# Mutating a nanobody against an actinomycete ATP/GTP-binding protein

The starting design is a 124-residue nanobody that sits against a strand and loop of its target, an ATP/GTP-binding protein from Actinomycetes (possibly a single domain of it). All structures and outcomes here are computed, and none is measured.

Target sequence: MALTPAQAAEQAVSFLPLRGPEIGVAPSTDGQGLVGLPVWLWTEVTPETWGPLEQTTAVTGIAVTVRAEATSITWELGDGTVITCNGPGTPYDASYGNAESPDCGHRYTKSSRSQADGVYTVTGTTHWNVVWQIVGTAETGVIATTAQSETQIRIDELQVVSQ

Starting nanobody: QVQLQESGGGLVQTGGSLRLSCKASGRTFSIIFVAWSRQAPGKQREFVASIRWSGGRTYYSGSVKGRFTVSRDNAKETVYLQMNDLKPEDSAVYYCAALVKGGSVRDVDSYDYWGRGTQVTVSS

This is the structural model for those sequences.
């Protein structure tokens, strides 16, 4: 059964190695955070995690050029909070201390002790926009798609003793 | 840019069951979570249940946990609320809502798009 150009484009897009974020979270994935302190969220920026990623692929004799770029990452923080960050985030560095992320962050209000294995599961969903064009024609379109990754973070209670 | 339409409301006796549907249309790829909320006369709208649009993760209010189940049919772009063991206090207008911009999945004020509601009446 012959594919339409749009169907060929959908297949060409499905061949792209689009991934969810290469999750960075401060504290690290096996470090510990504290209730009330900032958590930074980011992805390593590569063609496969943020784009741009461009390929030309033949699908049933139809050559399709696809160009993918990420537009945002939706983060599910494990505590019922969902945020969308319109960029890849800023990697945390120890020189920032307890500063808030300039562009993508969260603060937990409860420890993760009551969660399975004592951790929150943090899920990042990258939203990809893929522009396709049939080679040798003016036929083009846009396909939105997503890719997910997840990690775990332990959040302990902040102990403050004023006396 | 997201439209939601509830259906399935009606009159049911105490202990009975109903299944509500919420059909989404428009830019449905932008939806993160879909929630059910309800509002009884003279009361504030309250969170009932939510489900991740892509499936899997669900949340429930304490008052309905164990009796209500939220689910999704990917092919139909429809979210369901199965309500079992209904009680008179479950009588309300039930609303479907979509979370697009983020927020707290249990906080009705986080939801960006709302349906018009469907009435559920539980008789004694």
């Amino acid at each position: 059964m012959a594919l339409t150009p749009a169907q060929a484009a959908e297949q060409a897009v499905s061949f792209l190695p689009l991934r969810g974020p290469e999750i960075g979270v401060a504290p690290s994935t096996d470090g510990q955070g504290l209730v009330g302190l900032p958590v930074w969220l980011w992805t390593e920026v590569t063609p496969e995690t943020w784009g741009p990623l461009e390929q030309t692929t033949a699908v049933t004799g139809i050559a399709v050029t696809v160009r993918a770029e990420a537009t945002s990452i939706t983060w599910e923080l494990g505590d019922g909070t969902v945020i969308t960050c319109n960029g890849p985030g800023t990697p945390y560095d120890a020189s920032y201390g307890n500063a808030e992320s300039p562009d993508c962050g969260h603060r937990y209000t409860k420890s993760s002790r009551s969660q399975a294995d004592g951790v929150y599961t943090v899920t990042g969903t990258t939203h990809w926009n893929v522009v396709w064009q049939i080679v040798g024609t003016a036929e083009t379109g846009v396909i939105a798609t997503t890719a997910q990754s997840e990690t775990q973070i332990r959040i302990d209670e902040l102990q403050v003793v004023s006396q | 840019q997201v439209q939601l339409q509830e259906s399935g409301g009606g009159l049911v006796q105490t202990g009975g069951s109903l299944r509500l549907s919420c059909k989404a249309s428009g830019r449905t790829f932008s939806i993160i979570f879909v929630a059910w909320s309800r509002q009884a006369p003279g009361k504030q709208r309250e969170f009932v249940a939510s489900i991740r649009w892509s499936g899997g993760r669900t949340y429930y209010s304490g008052s309905v946990k164990g009796r209500f189940t939220v689910s999704r049919d990917n092919a139909k772009e429809t979210v369901y609320l199965q309500m079992n063991d209904l009680k008179p206090e479950d009588s309300a207008v039930y609303y479907c809502a979509a979370l697009v911009k983020g927020g707290s999945v249990r906080d009705v004020d986080s939801y960006d798009y709302w349906g018009r509601g469907t009435q559920v009446t539980v008789s004694s």

Numbering runs sequentially along each chain, without an antibody scheme. In the nanobody's CDR3, G103 and V105 form backbone-to-backbone hydrogen bonds with target V82 and G80, while L99 leans on V82. In CDR1, I32 and F33 cover target T74, E76 and V82. In CDR2, R52 and R57 form salt bridges with target E76, and Y59 rests on target G80.

Each round mutates the nanobody, starting from the best design so far and comparing against it.

## Round 1: S104->N

Q: Should I prioritize S104->N when choosing which binders to make?

A: Yes, predicted binding rises. In CDR3, S104 only grazes target G80, whereas asparagine packs against it. Glycine leaves its backbone exposed, and the longer side chain probably covers it better. N104 is carried forward.

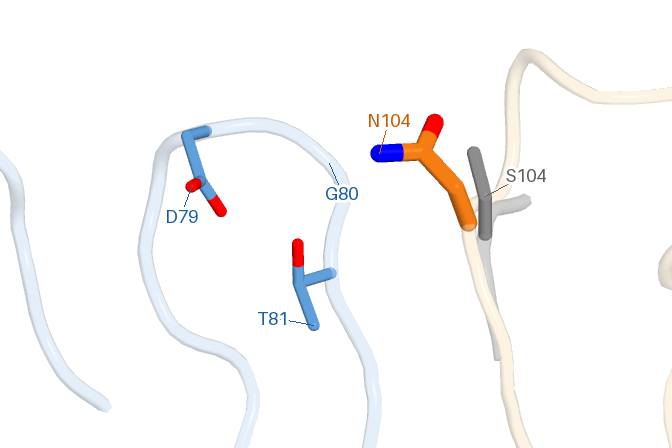
S104->N beside target D79, G80 and T81, with the old side chain in gray, the new one in orange and target residues in blue. In every panel, a dashed line is a polar contact in that particular model; some don't hold up in repeat predictions, and the text doesn't count them.

## Round 2: K101->N

Q: Could K101->N weaken the interaction?

A: Unlikely; it is predicted to strengthen it. Neither side chain at this CDR3 position steadily touches the target, so the effect seems indirect. Nanobody R57 regains its salt bridge to target E76, absent after round 1, and adds a hydrogen bond to T123. N101 stays.

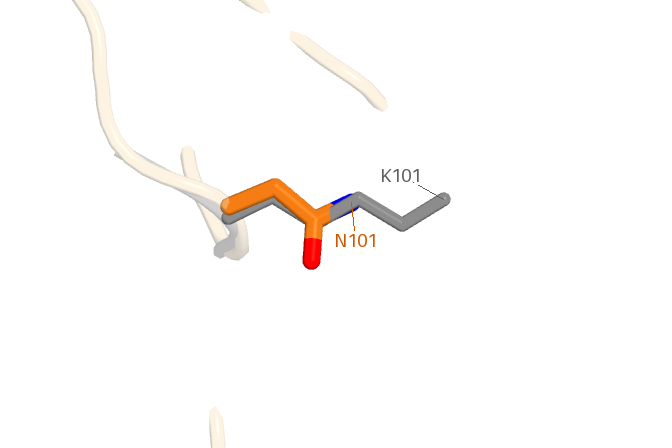
K101->N, with no target residue near enough to draw.

## Round 3: R106->L

Q: How does R106->L fare against the best design so far?

A: About equally, by prediction. R106 in CDR3 only brushes target D79 and G80, and leucine makes no lasting contact, so there seems little to lose. R106 remains.

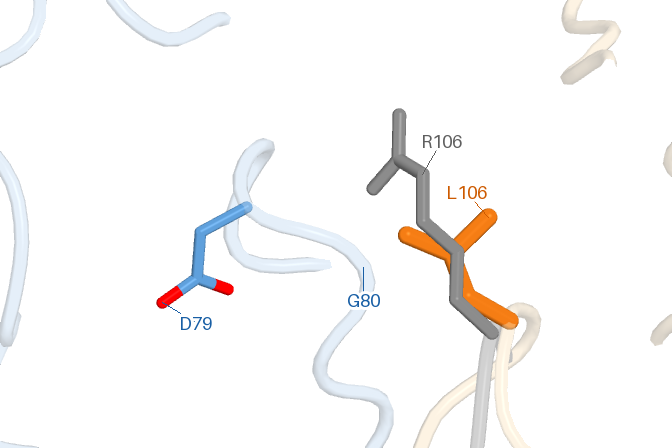
R106->L near target D79 and G80.

## Round 4: G102->S + D107->N

Q: Briefly, what does G102->S + D107->N do to binding?

A: It is predicted to impair it badly. Beforehand, G102 skims target V82 and D107 has no steady target contact. Afterward, the nanobody cannot be placed reliably. Either CDR3 mutation could be responsible, and neither is kept.

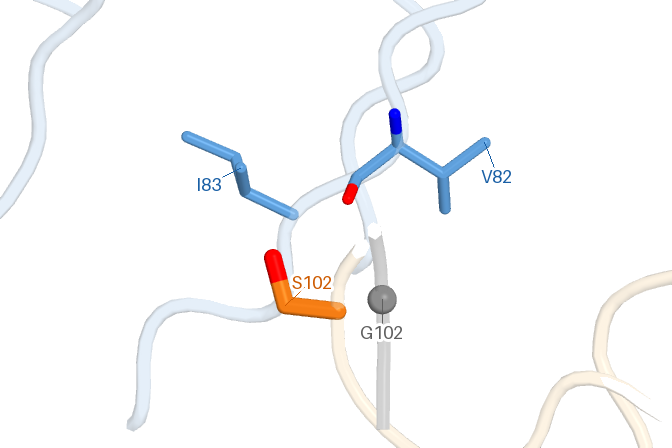
G102->S near target V82 and I83, with the variant laid onto the earlier pose.

## Round 5: G102->S + D107->N + S110->D

Q: Is G102->S + D107->N + S110->D expected to enhance or reduce affinity?

A: It is expected to reduce it sharply. S110, also in CDR3, has no stable hold on the target. Adding a negative charge there does not rescue the previous pair, and the pose is again uncertain. The variant is dropped.

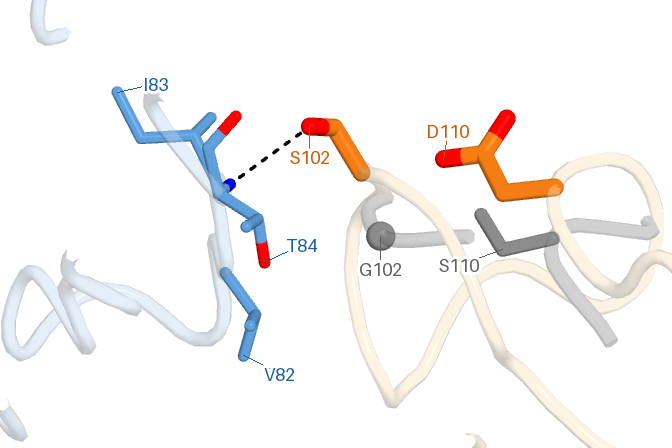
G102->S and S110->D, shown with target V82, I83 and T84.

## Round 6: L99->I

Q: Does L99->I damage binding?

A: It does; modelled binding suffers. In this design, neither side chain at 99 steadily touches the target, and nanobody N104 even gains contacts with target T81. The contacts don't explain the loss, though isoleucine's branch near the backbone may disturb the base of CDR3. L99 stays.

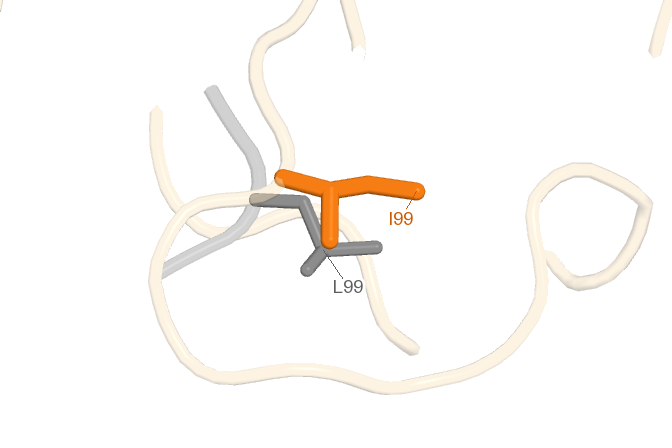
L99->I, with no target residue close enough to show.

## Round 7: Y59->T

Q: Should I prioritize Y59->T?

A: No, predicted binding falls. The tyrosine ring in CDR2 lies against target G80, and threonine loses that contact, probably because it is too short. Y59 is retained.

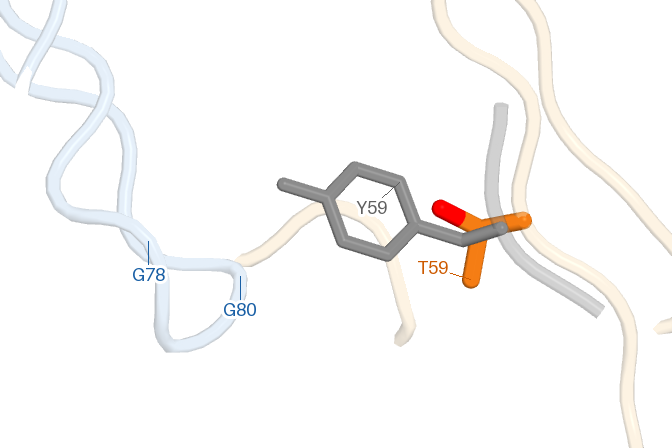
Y59->T near target G78 and G80.

## Round 8: Y59->W + G102->S

Q: Could Y59->W + G102->S weaken the interaction?

A: Unlikely; the prediction is a stronger one. Where tyrosine covers only target G80, tryptophan spreads over G78, D79 and G80. A broad, flat ring plausibly suits this glycine-rich loop. S102 replaces a glancing touch on target V82 with a hydrogen bond to the T84 backbone, while nanobody R57 lets go of E76 and T123.

The credit cannot be divided, and both mutations are carried forward. With S102 tolerated here, suspicion for rounds 4 and 5 shifts to D107->N.

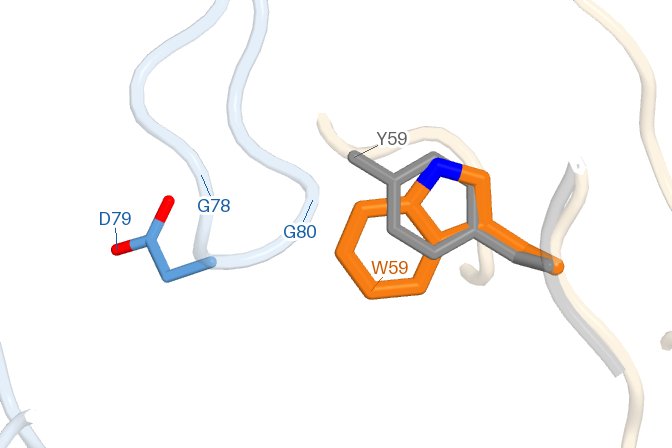
Y59->W beside target G78, D79 and G80.

## Round 9: R52->Y + S102->R + G103->S

Q: How does R52->Y + S102->R + G103->S compare with the best design so far?

A: It fares far worse in the prediction, with no trustworthy pose. Tyrosine cannot replace R52's salt bridge to target E76. The other mutations alter residues that hydrogen-bond to the backbone of target T84 and V82. Any could be at fault, and all are discarded.

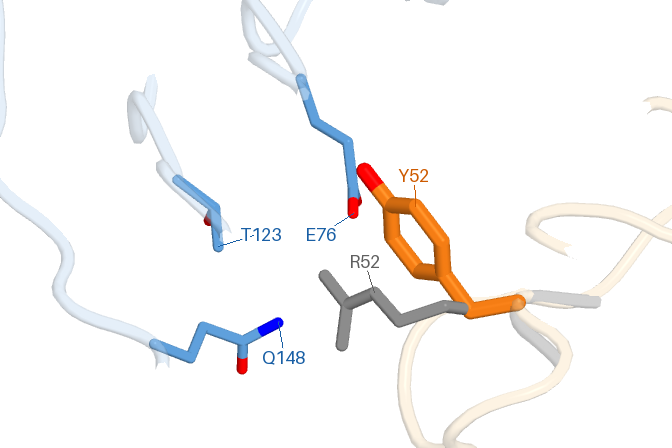
R52->Y near target E76, T123 and Q148, with the variant overlaid on the earlier pose.

## Round 10: V105->H

Q: In short, what does V105->H do to binding?

A: It severely impairs predicted binding. Histidine keeps valine's backbone hydrogen bond and packing with target G80, but nanobody W59 loses its hold on G78, D79 and G80. The larger residue may crowd the tryptophan off the loop they share. V105 stays.

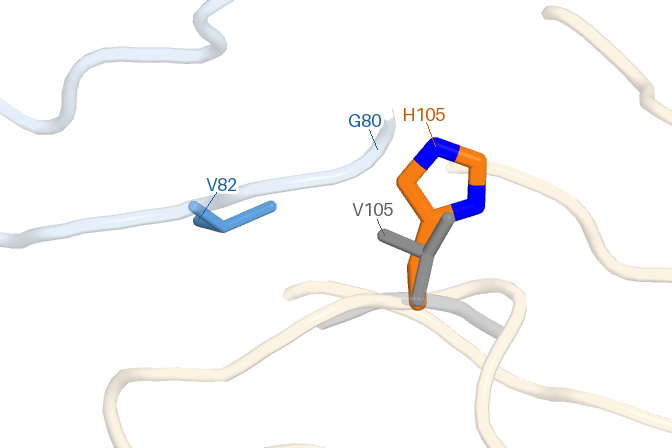
V105->H beside target G80 and V82.

## Round 11: G103->N

Q: Is G103->N expected to enhance or reduce affinity?

A: A large reduction is expected. Glycine's backbone bond to target V82 disappears, and the nanobody adopts a different pose, with N103 hydrogen-bonding to target W50 and A70. The original pose may have no room for a side chain here. G103 is kept.

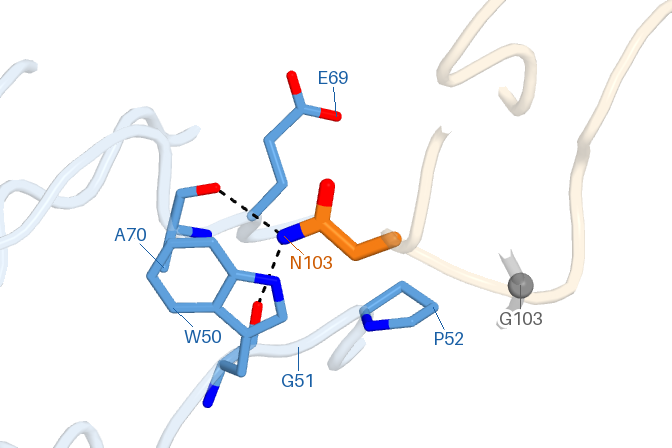
G103->N near target W50, G51, P52, E69 and A70, with the old binder laid onto the new pose.

## Round 12: W59->Y + L99->I

Q: Does W59->Y + L99->I harm binding?

A: Yes, predicted binding drops. Tyrosine shrinks the coverage of the target loop back to G80. L99 packs against target V82 in this design, and isoleucine does not. Nanobody F33 also leaves target E76, and new hydrogen bonds from N101 to target T84 and N104 to T81 evidently don't compensate. Neither mutation is adopted.

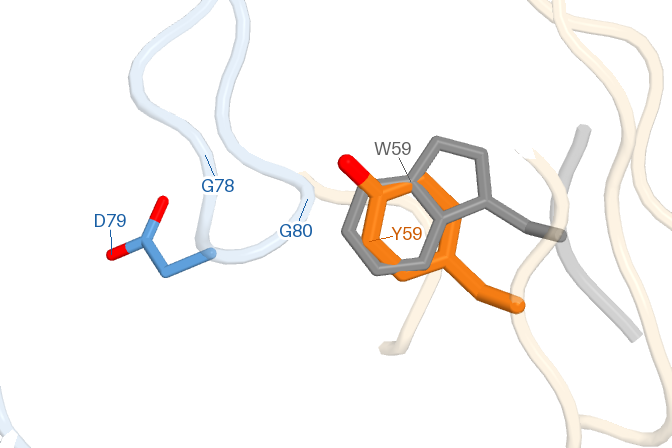
W59->Y beside target G78, D79 and G80.

## Round 13: D107->N

Q: Is D107->N one to prioritize?

A: No, predicted binding falls steeply, and no dependable pose emerges. D107 has no steady target contact, so the interface offers no explanation. Its charge may help hold CDR3 in shape. This mutation alone could account for rounds 4 and 5, and D107 stays.

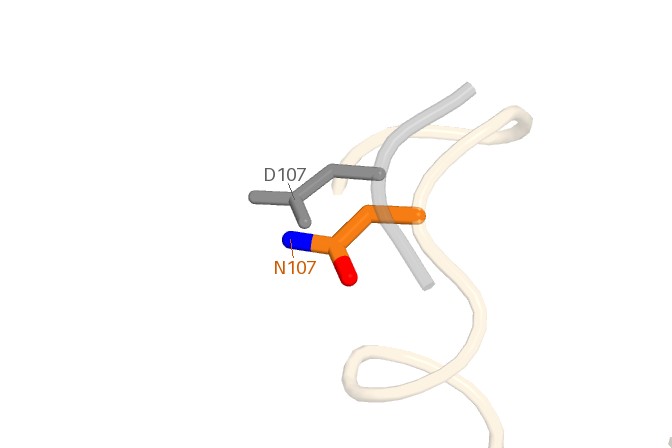
D107->N, with no target residue within drawing range.

## Round 14: F33->Y + S54->T + S102->E

Q: Might F33->Y + S54->T + S102->E weaken the interaction?

A: Unlikely; it should strengthen it, according to the prediction. E102 keeps serine's hydrogen bond to the target T84 backbone and adds packing on I83 and T84, probably through its longer side chain. Nanobody R57 gains a hydrogen bond to target Q115.

Other contacts fade. F33 packs on target E76 and V82, but Y33 only grazes E76. T54 in CDR2 loses serine's faint touch on target Q148, and nanobody I32 leaves target T74. E102 is a tempting explanation, but it is not tested alone. All three are carried forward.

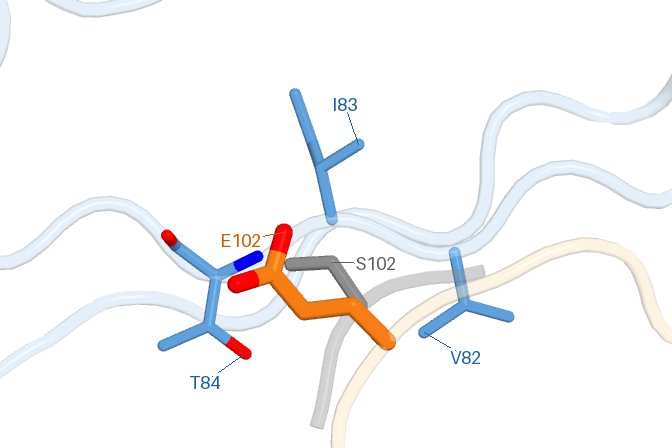
S102->E beside target V82, I83 and T84.

## Round 15: N104->Y + R106->F

Q: How does N104->Y + R106->F fare against the best design so far?

A: Much worse, by prediction. Y104 extends asparagine's packing from target G80 to T81. But R106 now hydrogen-bonds to the target D79 backbone, despite the like charge of target K110 nearby, and phenylalanine loses that bond.

Nanobody I32 and Y33 gain packing on target E76 and V82, while R52 and W59 lose packing on E76 and D79. The two rings may shift the fit, and both are dropped.

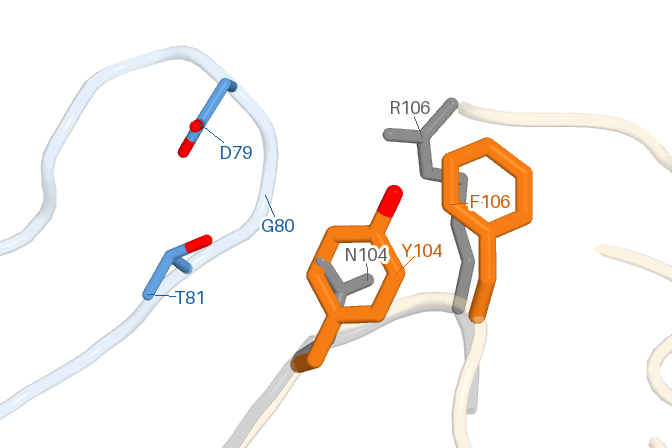
N104->Y and R106->F near target D79, G80 and T81.

## Round 16: E102->L + V105->H

Q: Briefly, how does E102->L + V105->H affect binding?

A: It greatly impairs modelled binding, leaving the pose unresolved. Leucine lacks the polar tip of E102, which sits against target I83 and T84. Histidine in place of valine at target G80 is already costly in round 10, so leucine's share is unknown. Neither is kept.

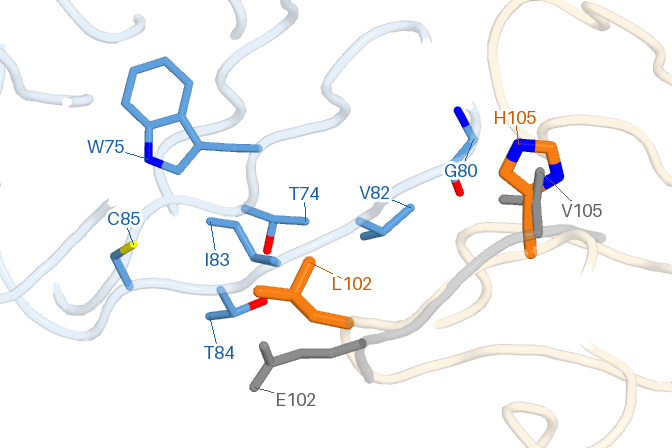
E102->L and V105->H near target T74, W75, G80 and V82 to C85, with the variant placed on the earlier pose.

## Round 17: G103->L

Q: Is G103->L expected to raise or lower affinity?

A: It is expected to lower it greatly. Glycine pairs with the backbone of target V82, while the leucine variant finds no convincing pose. Polar and greasy replacements both fare badly, suggesting a need for glycine's small size or flexibility. G103 remains.

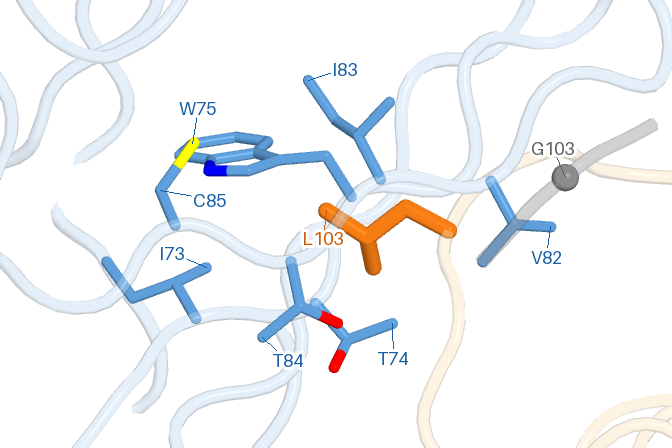
G103->L near target I73 to W75 and V82 to C85, with the variant superposed on the earlier pose.

## Round 18: I32->L + Y33->Q

Q: Does I32->L + Y33->Q damage binding?

A: It does, heavily, in the prediction. L32 trades isoleucine's packing on target V82 for T74, while Q33, like tyrosine, only brushes E76. Nanobody F29 newly packs on target A144, and T54 hydrogen-bonds to Q148. Uncovering hydrophobic V82 or removing the ring may outweigh those gains. The pair is not adopted.

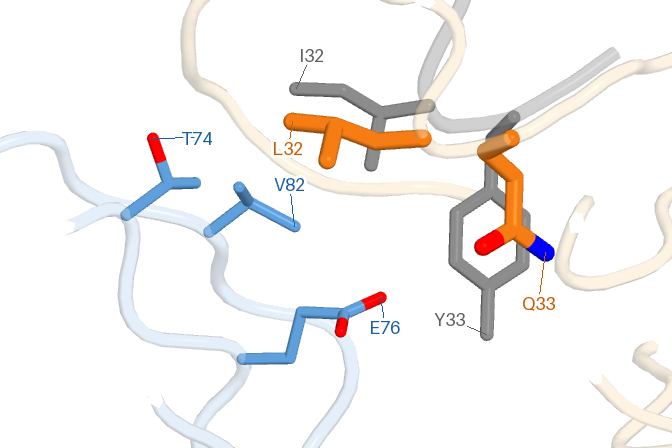
I32->L and Y33->Q near target T74, E76 and V82.

## The final design

The best design comes from round 14 and differs from the start by F33->Y + S54->T + Y59->W + K101->N + G102->E + S104->N. It is predicted to bind far better, with a confidently modelled interface.

Final nanobody: QVQLQESGGGLVQTGGSLRLSCKASGRTFSIIYVAWSRQAPGKQREFVASIRWTGGRTWYSGSVKGRFTVSRDNAKETVYLQMNDLKPEDSAVYYCAALVNEGNVRDVDSYDYWGRGTQVTVSS

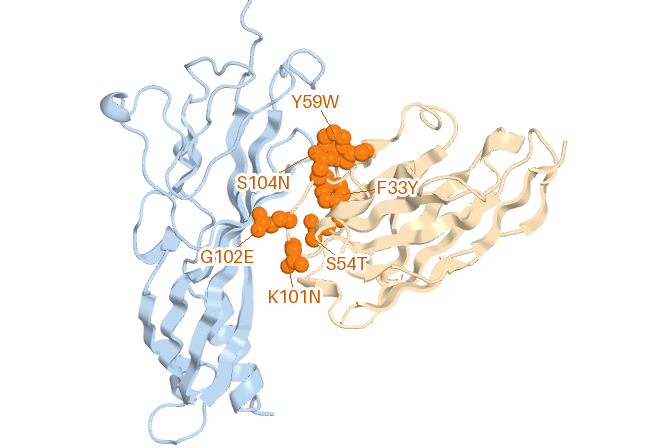
The final complex, with the target in pale blue, the nanobody in pale orange and side chains that differ from the start as orange spheres.

## What this target wants from a binder

The predictions favor a CDR3 that pairs with the target backbone at G80 and V82, using glycine at 103 and a compact valine at 105. Alongside them, N104 covers target G80 and R106 reaches the D79 backbone. At 102, the favored designs carry serine or glutamate, which hydrogen-bond to the T84 backbone.

The target's G78 to G80 loop appears to suit a broad aromatic ring, with tryptophan at nanobody position 59 covering the most. The best design also keeps hydrophobic I32 on target V82 and positive R52 against target E76, though neither is changed alone, and R57 bonds to target Q115.

Away from direct contact, the predictions favor asparagine at 101 and aspartate at 107. They argue against asparagine or leucine at 103, histidine at 105, threonine at 59, isoleucine at 99 and asparagine at 107, as well as the paired rings at 104 and 106 and the combination I32->L + Y33->Q.